The surface this binder covers, on a tail fiber assembly protein from the Citrobacter freundii complex, is made of helical stretches and the short loop between them. It mixes nonpolar side chains with charged ones and includes several glycines.

The target sequence is: MDSQFYWSPSLGGFLLASDKQIRLESSTWPADAVEINDAVAATFMSKPAVGQVLGNVNGEPAWVDAYQAGLPRDIDRQNRINTATQYIDSMQWRDKALTGRLGENDLKKYGQWIDYIDELKALDIAEPVTWPYMPE

The binder is a helical miniprotein of 86 residues, and it starts as: SLTKKEIEEKLQKWLEGFKKGSEKLYKKFKKEGDEESIKKYLKENLEKGEEFSKNFPDKFQRKFMAGVVAIIAEFGKKIKKYKENN

Structure prediction before any mutation:
């Protein structure tokens, strides 16, 4: 009934309904955010298959081929960042940490995903790029 | 405006304070059994850390919050292991 997630076509990503007020206060809530079915959000917040990233196709979430020819590099980078961000959120590592269920391997994975996002943002996309591999 | 170095110093100081407070309450938990105080402190500081991080550019927020979560994981695991062994 009440959606826990929003989709923003302009961001190509998901937002938590519980974050809406703080994001509005910080001017980081996208104007185009719309409620989205929880099952659809769960599908596209899962880890993508090899060679796929989360994209925005006709205003809706979709898996898109990461090797898609002609995709502008800035859009491709943003898609990869959004996928990583949503995957981190879906894993609920913060709740696991609070309840002592976040082991050393999980904490290492969390750091690897953060580093992956930082690597993506550091790329010089004015030049052809080699995309860093998504953490396992 | 704050420089990169000033931002990093503020964030590190916050993390150091959080870790020290967590250690103090963990010692109290071991001595007195007061699990609720340390768990409440960890949860409150997750929320306070997220709020504090909003004062800084996005790239600092992610790395800082990873540090917050790491401290929580350290003490969450210590509490769980202590209860299993005692």
């Amino acid at each position: 009934m009440d959606s826990q997630f929003y989709w923003s076509p302009s961001l190509g990503g998901f937002l938590l309904a519980s974050d809406k007020q703080i994001r509005l206060e910080s001017s980081t809530w996208p104007a185009d955010a719309v409620e989205i079915n929880d099952a659809v959000a769960a599908t596209f917040m899962s880890k993508p298959a090899v060679g796929q990233v989360l994209g925005n196709v006709n205003g809706e979430p979709a898996w898109v081929d990461a090797y898609q020819a002609g995709l502008p590099r800035d859009i491709d980078r943003q898609n990869r960042i959004n996928t990583a961000t949503q995957y981190i959120d879906s894993m609920q590592w913060r709740d696991k940490a609070l309840t002592g269920r976040l082991g050393e391997n999980d904490l290492k994975k969390y750091g690897q995903w953060i580093d992956y996002i930082d690597e993506l943002k550091a790329l010089d996309i004015a030049e052809p790029v080699t995309w860093p591999y998504m953490p396992e | 405006s704050l420089t990169k170095k000033e931002i990093e110093e503020k964030l590190q100081k916050w993390l150091e304070g959080f870790k020290k407070g967590s250690e103090k309450l963990y010692k109290k938990f071991k001595k007195e059994g007061d699990e609720e105080s340390i768990k409440k402190y960890l949860k409150e500081n997750l929320e306070k850390g997220e709020e504090f991080s909003k004062n800084f550019p996005d790239k600092f927020q992610r790395k800082f919050m990873a540090g917050v979560v790491a401290i929580i994981a350290e003490f969450g695991k210590k509490i769980k292991k202590y209860k299993e062994n005692n």

The structures here are computed rather than measured, and so is every verdict on whether a substitution strengthens binding, weakens it or leaves it alone. Each step is made on the best design so far and compared with it. At the outset that is the starting design, which cannot be placed on the target with any certainty.

What happens with L46→Y/R62→F/K63→M/I72→L, one substitution in the binder's second helix and three in its third? The set is predicted to be damaging and is dropped. It trades two positive charges for nonpolar side chains, adds an aromatic ring at 46 and reshapes 72, but neither design has a dependable position on the target, so contacts cannot explain the loss.

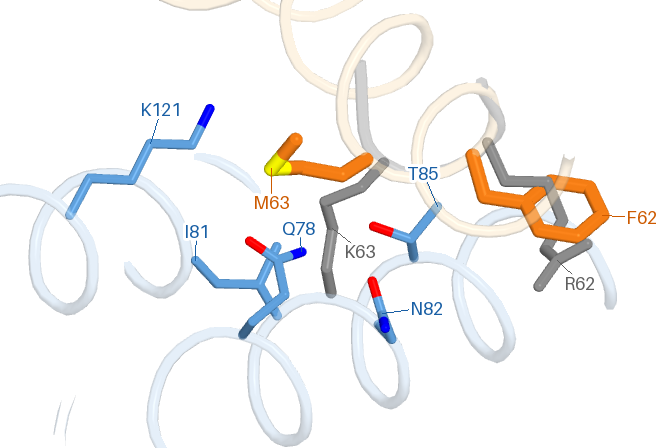
R62→F/K63→M near target Q78, I81, N82, T85 and K121, with the old binder laid onto the new pose, old side chains in gray, new ones in orange and target residues in blue. Only one of the repeated predictions is pictured each time, with dashes for its possible hydrogen bonds; a bond that most other predictions lack is treated as absent in the text.

How does A73→M, in the third helix, fare alone? It too is predicted to be damaging. Methionine offers much more nonpolar surface than alanine, yet the binder's placement remains uncertain, and alanine stays.

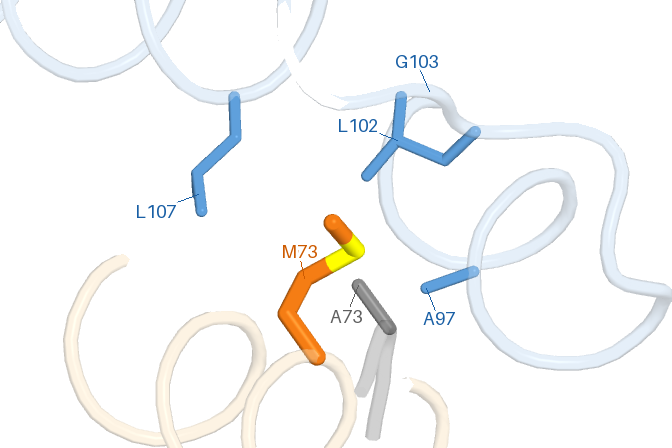
Binder A73→M with target A97, L102, G103 and L107.

And a branched side chain at the same position, A73→L? Again the prediction is that it is damaging. Leucine is less flexible than methionine, but it likewise leaves us without a trustworthy interface to inspect.

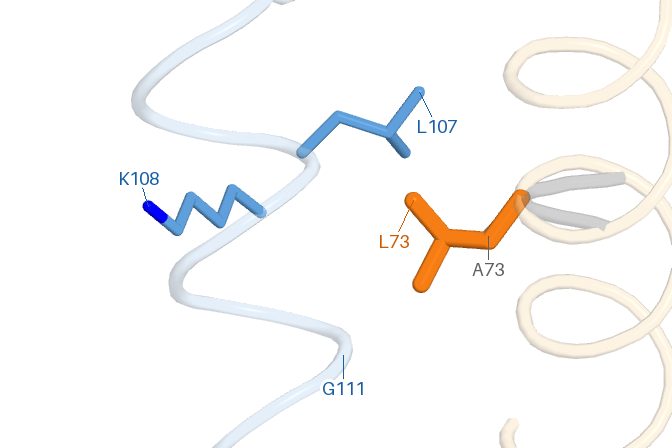
A73→L with target L107, K108 and G111, the old binder laid onto the new pose.

Does E51→D, in the second helix, make a difference? It is predicted to be tolerated, with about the same result as the start. The side chain keeps its negative charge and loses one carbon, and the binder still has no clear site. The starting design remains the best so far.

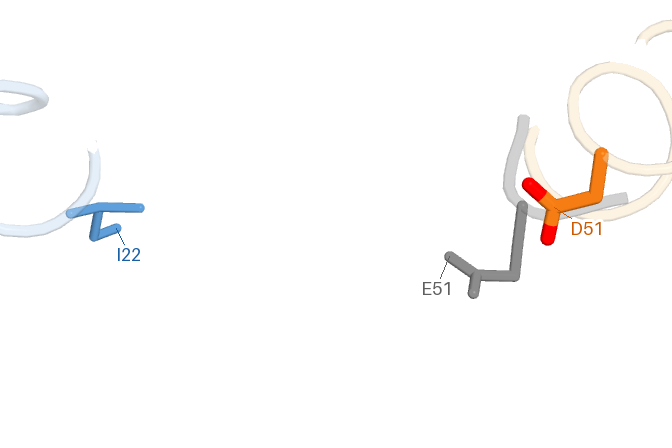
Binder E51→D with target I22.

Suppose the third helix has its charges rearranged by D58→L/R62→E/K63→D/K80→M: what follows? This step is predicted to be damaging and is set aside. Two positive residues turn negative and two other charges vanish, though without a reliable complex no particular interaction can be blamed.

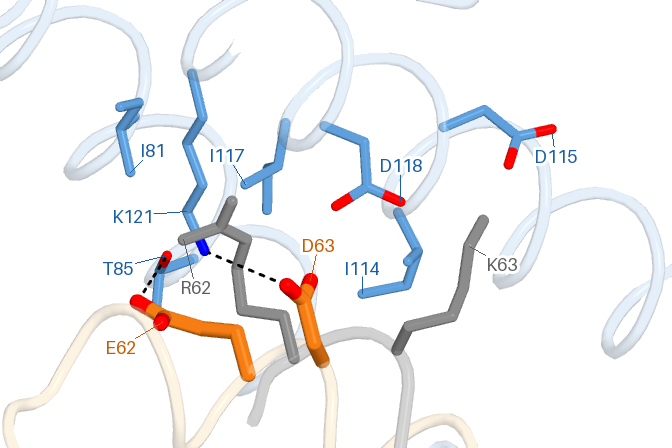
Binder R62→E/K63→D with target residues including I114, D115, I117, D118 and K121.

What about G76→M, farther along the third helix? This is predicted to be highly advantageous, and it gives the new best design so far. The binder now takes a well-defined position, with M76 resting against G100 in the target's loop. Glycine has no side chain, so it plausibly leaves an open patch of backbone that a flexible methionine can cover. Replacing the binder's own glycine may also steady its helix. Whatever the mechanism, this substitution came alone and earns the credit.

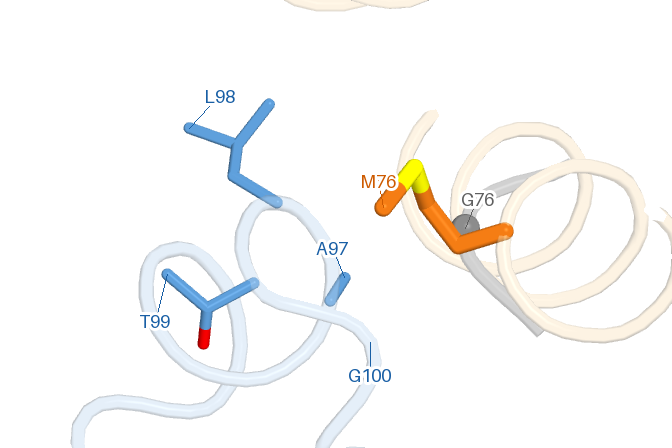
Binder G76→M with target A97, L98, T99 and G100.

With that methionine in place, what does A66→S/M76→R do in the same helix? The pair is predicted to be damaging. Binder S66 lies against target Y110, as alanine did. R76 keeps the contact with target G100, reaches T99 and hydrogen-bonds to the backbone of L98, while target L107 exchanges binder A73 for A70. Added contacts need not mean a better design: the polar groups may cost more to strip of water than they repay, though their effects cannot be separated. M76 stays.

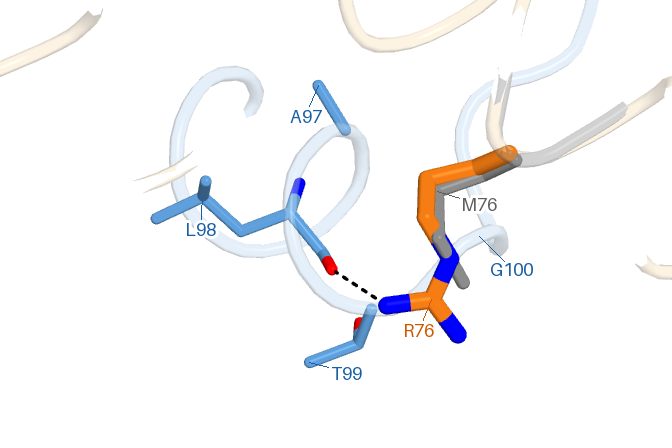
Binder M76→R with target A97, L98, T99 and G100.

How will the design respond to L42→Y/D58→E/R62→Q/I72→R, spread over the second and third helices? The predicted effect is severely damaging, and the binder's placement becomes uncertain. Beforehand, binder L42 only grazes target L98, D58 forms a salt bridge with target K121, R62 pairs with target D118 and leans on I117, and I72 sits on target A97 and L98. Glutamine cannot make that salt bridge, and arginine at 72 brings a charge to a nonpolar patch. Either could contribute.

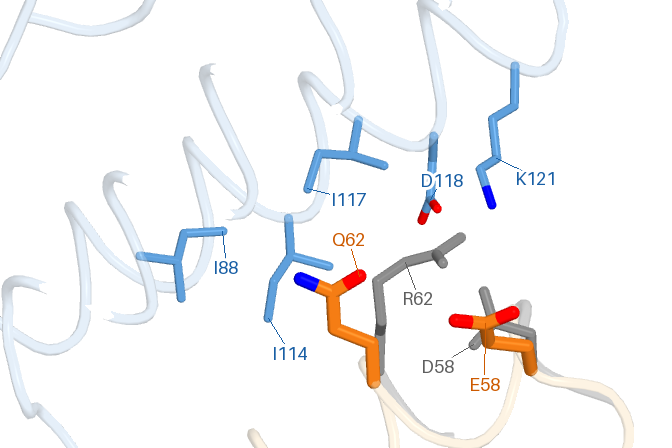
R62→Q/D58→E with target I114, I117, D118 and K121, the variant laid onto the earlier design's pose.

What do you expect from I38→L/M76→G? It is predicted to be strongly damaging. Binder I38, in the second helix, has no lasting contact with the target, whereas M76 covers target G100. With glycine restored the complex is again ill-defined, as it was before methionine arrived, which makes position 76 the likelier cause.

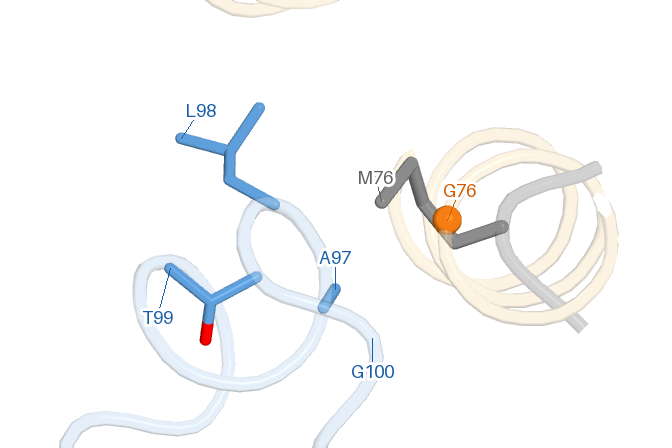
Binder M76→G with target A97, L98, T99 and G100.

Where does L46→F/E50→I, on neighboring turns of the second helix, leave us? This step is predicted to be very damaging. In the best design so far, binder L46 lies against target R94 and L98, and E50 forms a salt bridge with that same arginine. Isoleucine cannot pair with a charge, and phenylalanine may fit poorly in leucine's space. The variant has no reliable placement in which to check either idea.

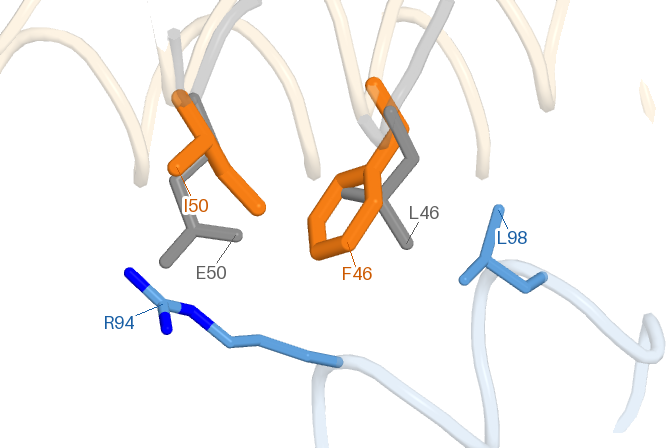
Binder L46→F/E50→I with target R94 and L98.

What if two lysines, in the first and second helices, reverse their charge through K24→E/K43→E? The reversal is predicted to be heavily damaging, and the binder loses its defined position. K24 makes no consistent contact, but K43 rests on target L98, presumably through its long hydrocarbon stem. A shorter glutamate may serve less well there, although altered charge interactions within the binder could also matter.

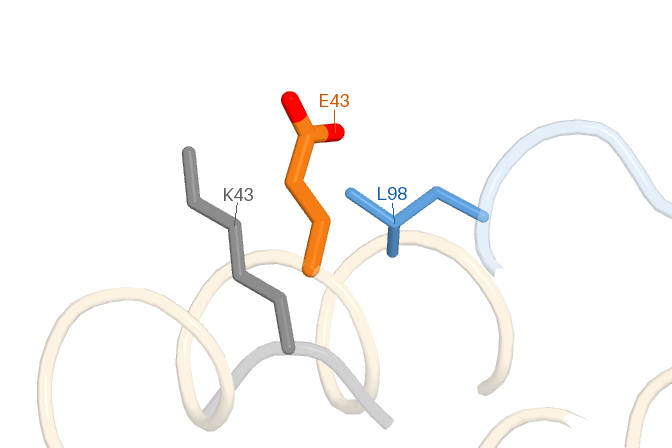
Binder K43→E with target L98.

How about L46→R/D58→S/V69→T/A73→Q? Together these are predicted to be severely damaging. Before the change, binder L46 touches target R94 and L98, V69 touches target R94 and Y110, and A73 touches target L102 and L107. All three become polar or charged, and serine removes the charge that pairs binder D58 with target K121. No dependable complex remains, and the blame cannot be divided.

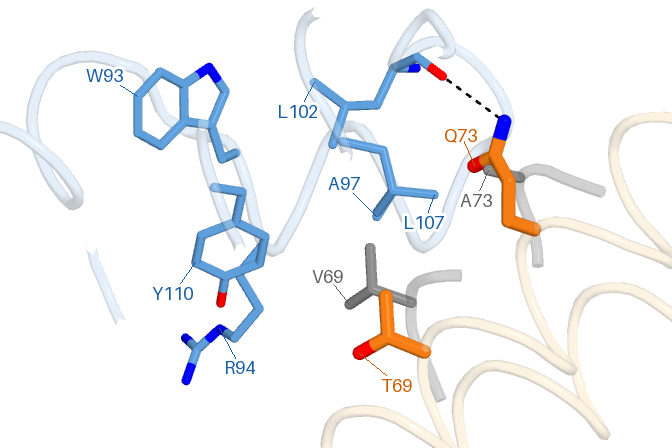
Binder V69→T/A73→Q with target W93, R94, A97, L102, L107 and Y110.

What comes of A70→V/I72→E, in the middle of the third helix? The prediction is again strongly damaging, with the binder's position left in doubt. A70 only brushes target L107, while I72 lies on target A97 and L98. Those nonpolar residues offer nothing to compensate a glutamate's charge, which is a plausible explanation, but the bulkier valine may contribute too.

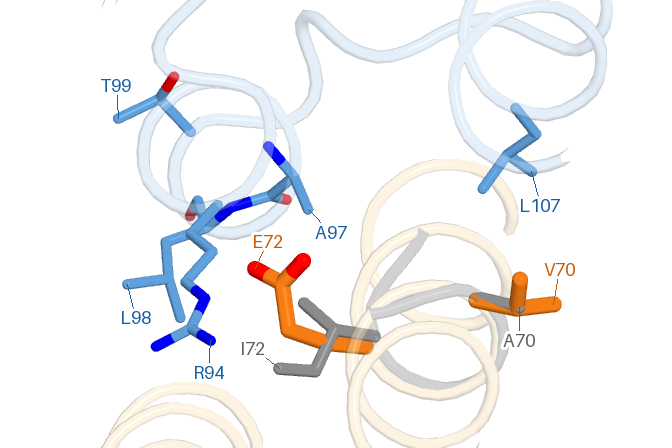
I72→E/A70→V with target R94, A97, L98, T99 and L107, the variant laid onto the earlier design's pose.

And K43→D/L46→I/D58→E/M76→L, a charge reversal with three conservative exchanges? This combination is predicted to be highly damaging. It disturbs binder K43 and L46 on target L98, L46 on target R94, D58 opposite target K121, and M76 on target G100, and the variant cannot be placed reliably. Even similar residues differ in reach and branching, so we cannot assume the aspartate is solely responsible.

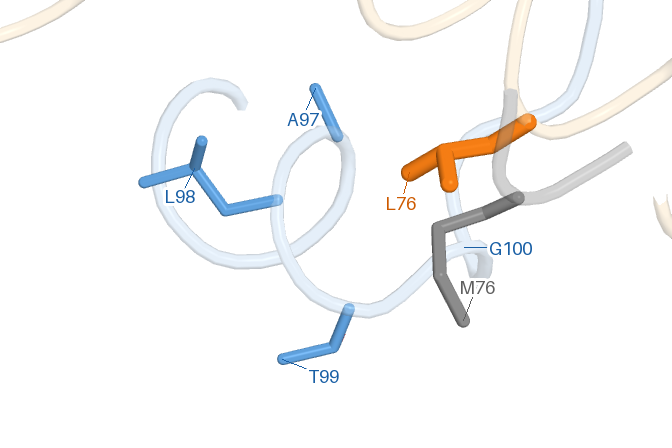
Binder M76→L with target A97, L98, T99 and G100.

What does A66→L/V69→L/A73→S/K77→E do along one face of the third helix? It is predicted to be advantageous, and all four substitutions join M76 in the best design so far. Binder L66 keeps alanine's contact with target Y110 and extends to I114. Position 69 stays on target Y110 but shifts from R94 to W93. S73 trades alanine's packing on target L102 and L107 for a hydrogen bond to the backbone of L102. E77 gives up lysine's salt bridge with target E104 and finds no steady partner. Elsewhere, binder E50 and A70 settle against target R94 and L107, respectively. Fuller packing may outweigh the lost charge pair, but no single substitution can claim the gain.

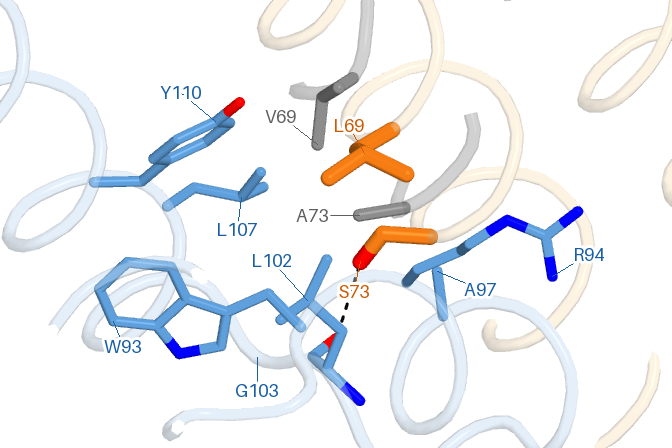
Binder V69→L/A73→S with target residues including W93, R94, L102, L107 and Y110.

How does an aromatic ring, L69→Y, fare in this setting? It is predicted to be damaging, so leucine stays. Tyrosine retains target W93 and Y110 and adds R94 and L102. Binder E47 gains a salt bridge with target R94, and binder R62 gains one with target D89 while escaping the nearby positive charge of K121. These contacts look favorable and do not explain the result.

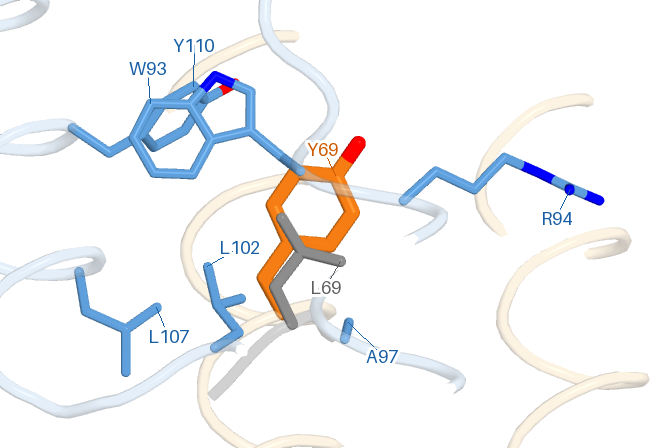
Binder L69→Y with target W93, R94, A97, L102, L107 and Y110.

What is the effect of L46→F/S73→M? The two together are predicted to be damaging and are not kept. M73 replaces serine's hydrogen bond with packing across target L102, G103, E104 and L107. F46, however, holds only target R94 and lets go of L98, while binder E50 and A70 lose their packing on target R94 and L107. Those losses may outweigh whatever methionine adds.

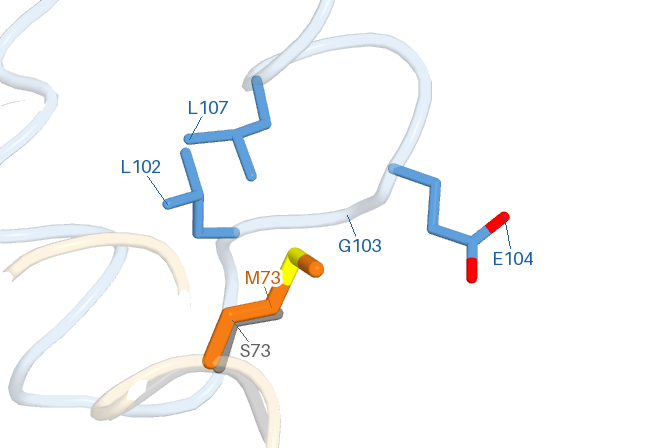
Binder S73→M with target L102, G103, E104 and L107.

What if the same methionine comes with a different partner, as L69→V/S73→M? This pairing is predicted to be advantageous and is carried forward. M73 again exchanges the hydrogen bond for contact with target L102, G103, E104 and L107. V69 leaves target W93 but keeps Y110, binder L66 gains target G111, and E50 loses its packing on target R94 while retaining the salt bridge. The contrast with the previous step suggests that methionine benefits from leucine at 46, a smaller neighbor at 69, or both. Recall that it was predicted to be damaging in the starting design, so its value appears to depend on its surroundings.

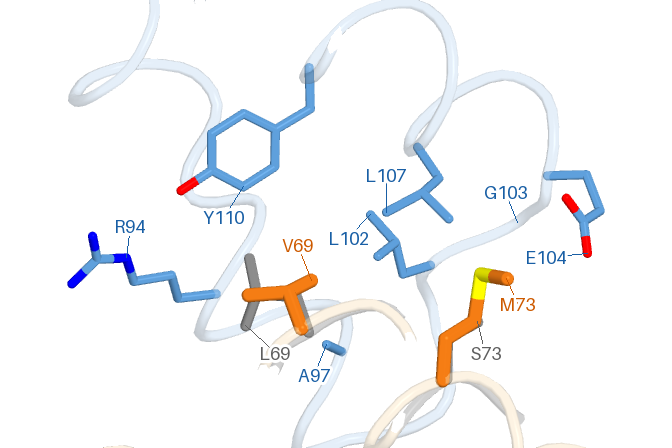
Binder L69→V/S73→M with target residues including L102, G103, E104, L107 and Y110.

That design is the best overall. It carries A66→L/A73→M/G76→M/K77→E, a combination predicted to be highly advantageous over the start, and its interface is modelled with confidence.

Its sequence is: SLTKKEIEEKLQKWLEGFKKGSEKLYKKFKKEGDEESIKKYLKENLEKGEEFSKNFPDKFQRKFMLGVVAIIMEFMEKIKKYKENN

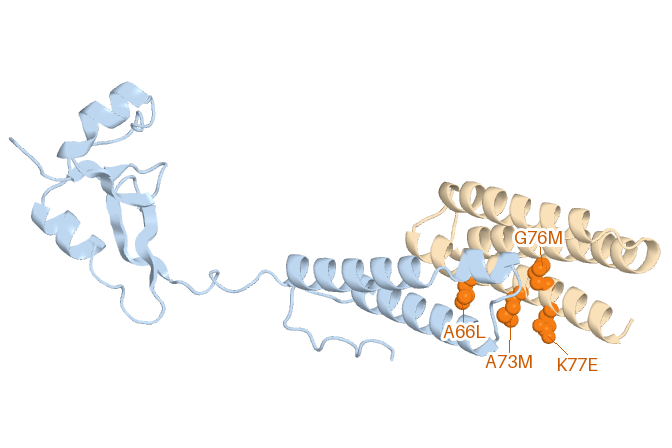
The whole final complex, with the target in pale blue, the binder in pale orange and the side chains that differ from the start as orange spheres.

So what does this target want from a binder? The predictions favor a largely nonpolar third helix laid across the target's loop and flanking helices. The clearest preference is for methionine at binder position 76, against target G100. With that in place, they favor a combination of flexible M73 along target L102 to E104 and L107, L66 on target L107, Y110, G111 and I114, and a modest aliphatic residue at 69 on target Y110. Binder I72 covers target A97 and L98, small A70 meets target L107, and M65 meets target R94. From the second helix, K43 and L46 add hydrocarbon against target L98.

Around this packing, the favored design pairs binder E50 with target R94, D58 with target K121 and R62 with target D118, although none of these pairs was tested alone. The predictions argue against glycine at 76 and tyrosine at 69. On the less direct evidence of combined substitutions, they also disfavor a charge at 72, an acid at 43, and the replacements tried for L46 and M76. Side chains that suit the surface and one another appear to count for more than simply touching more of the target.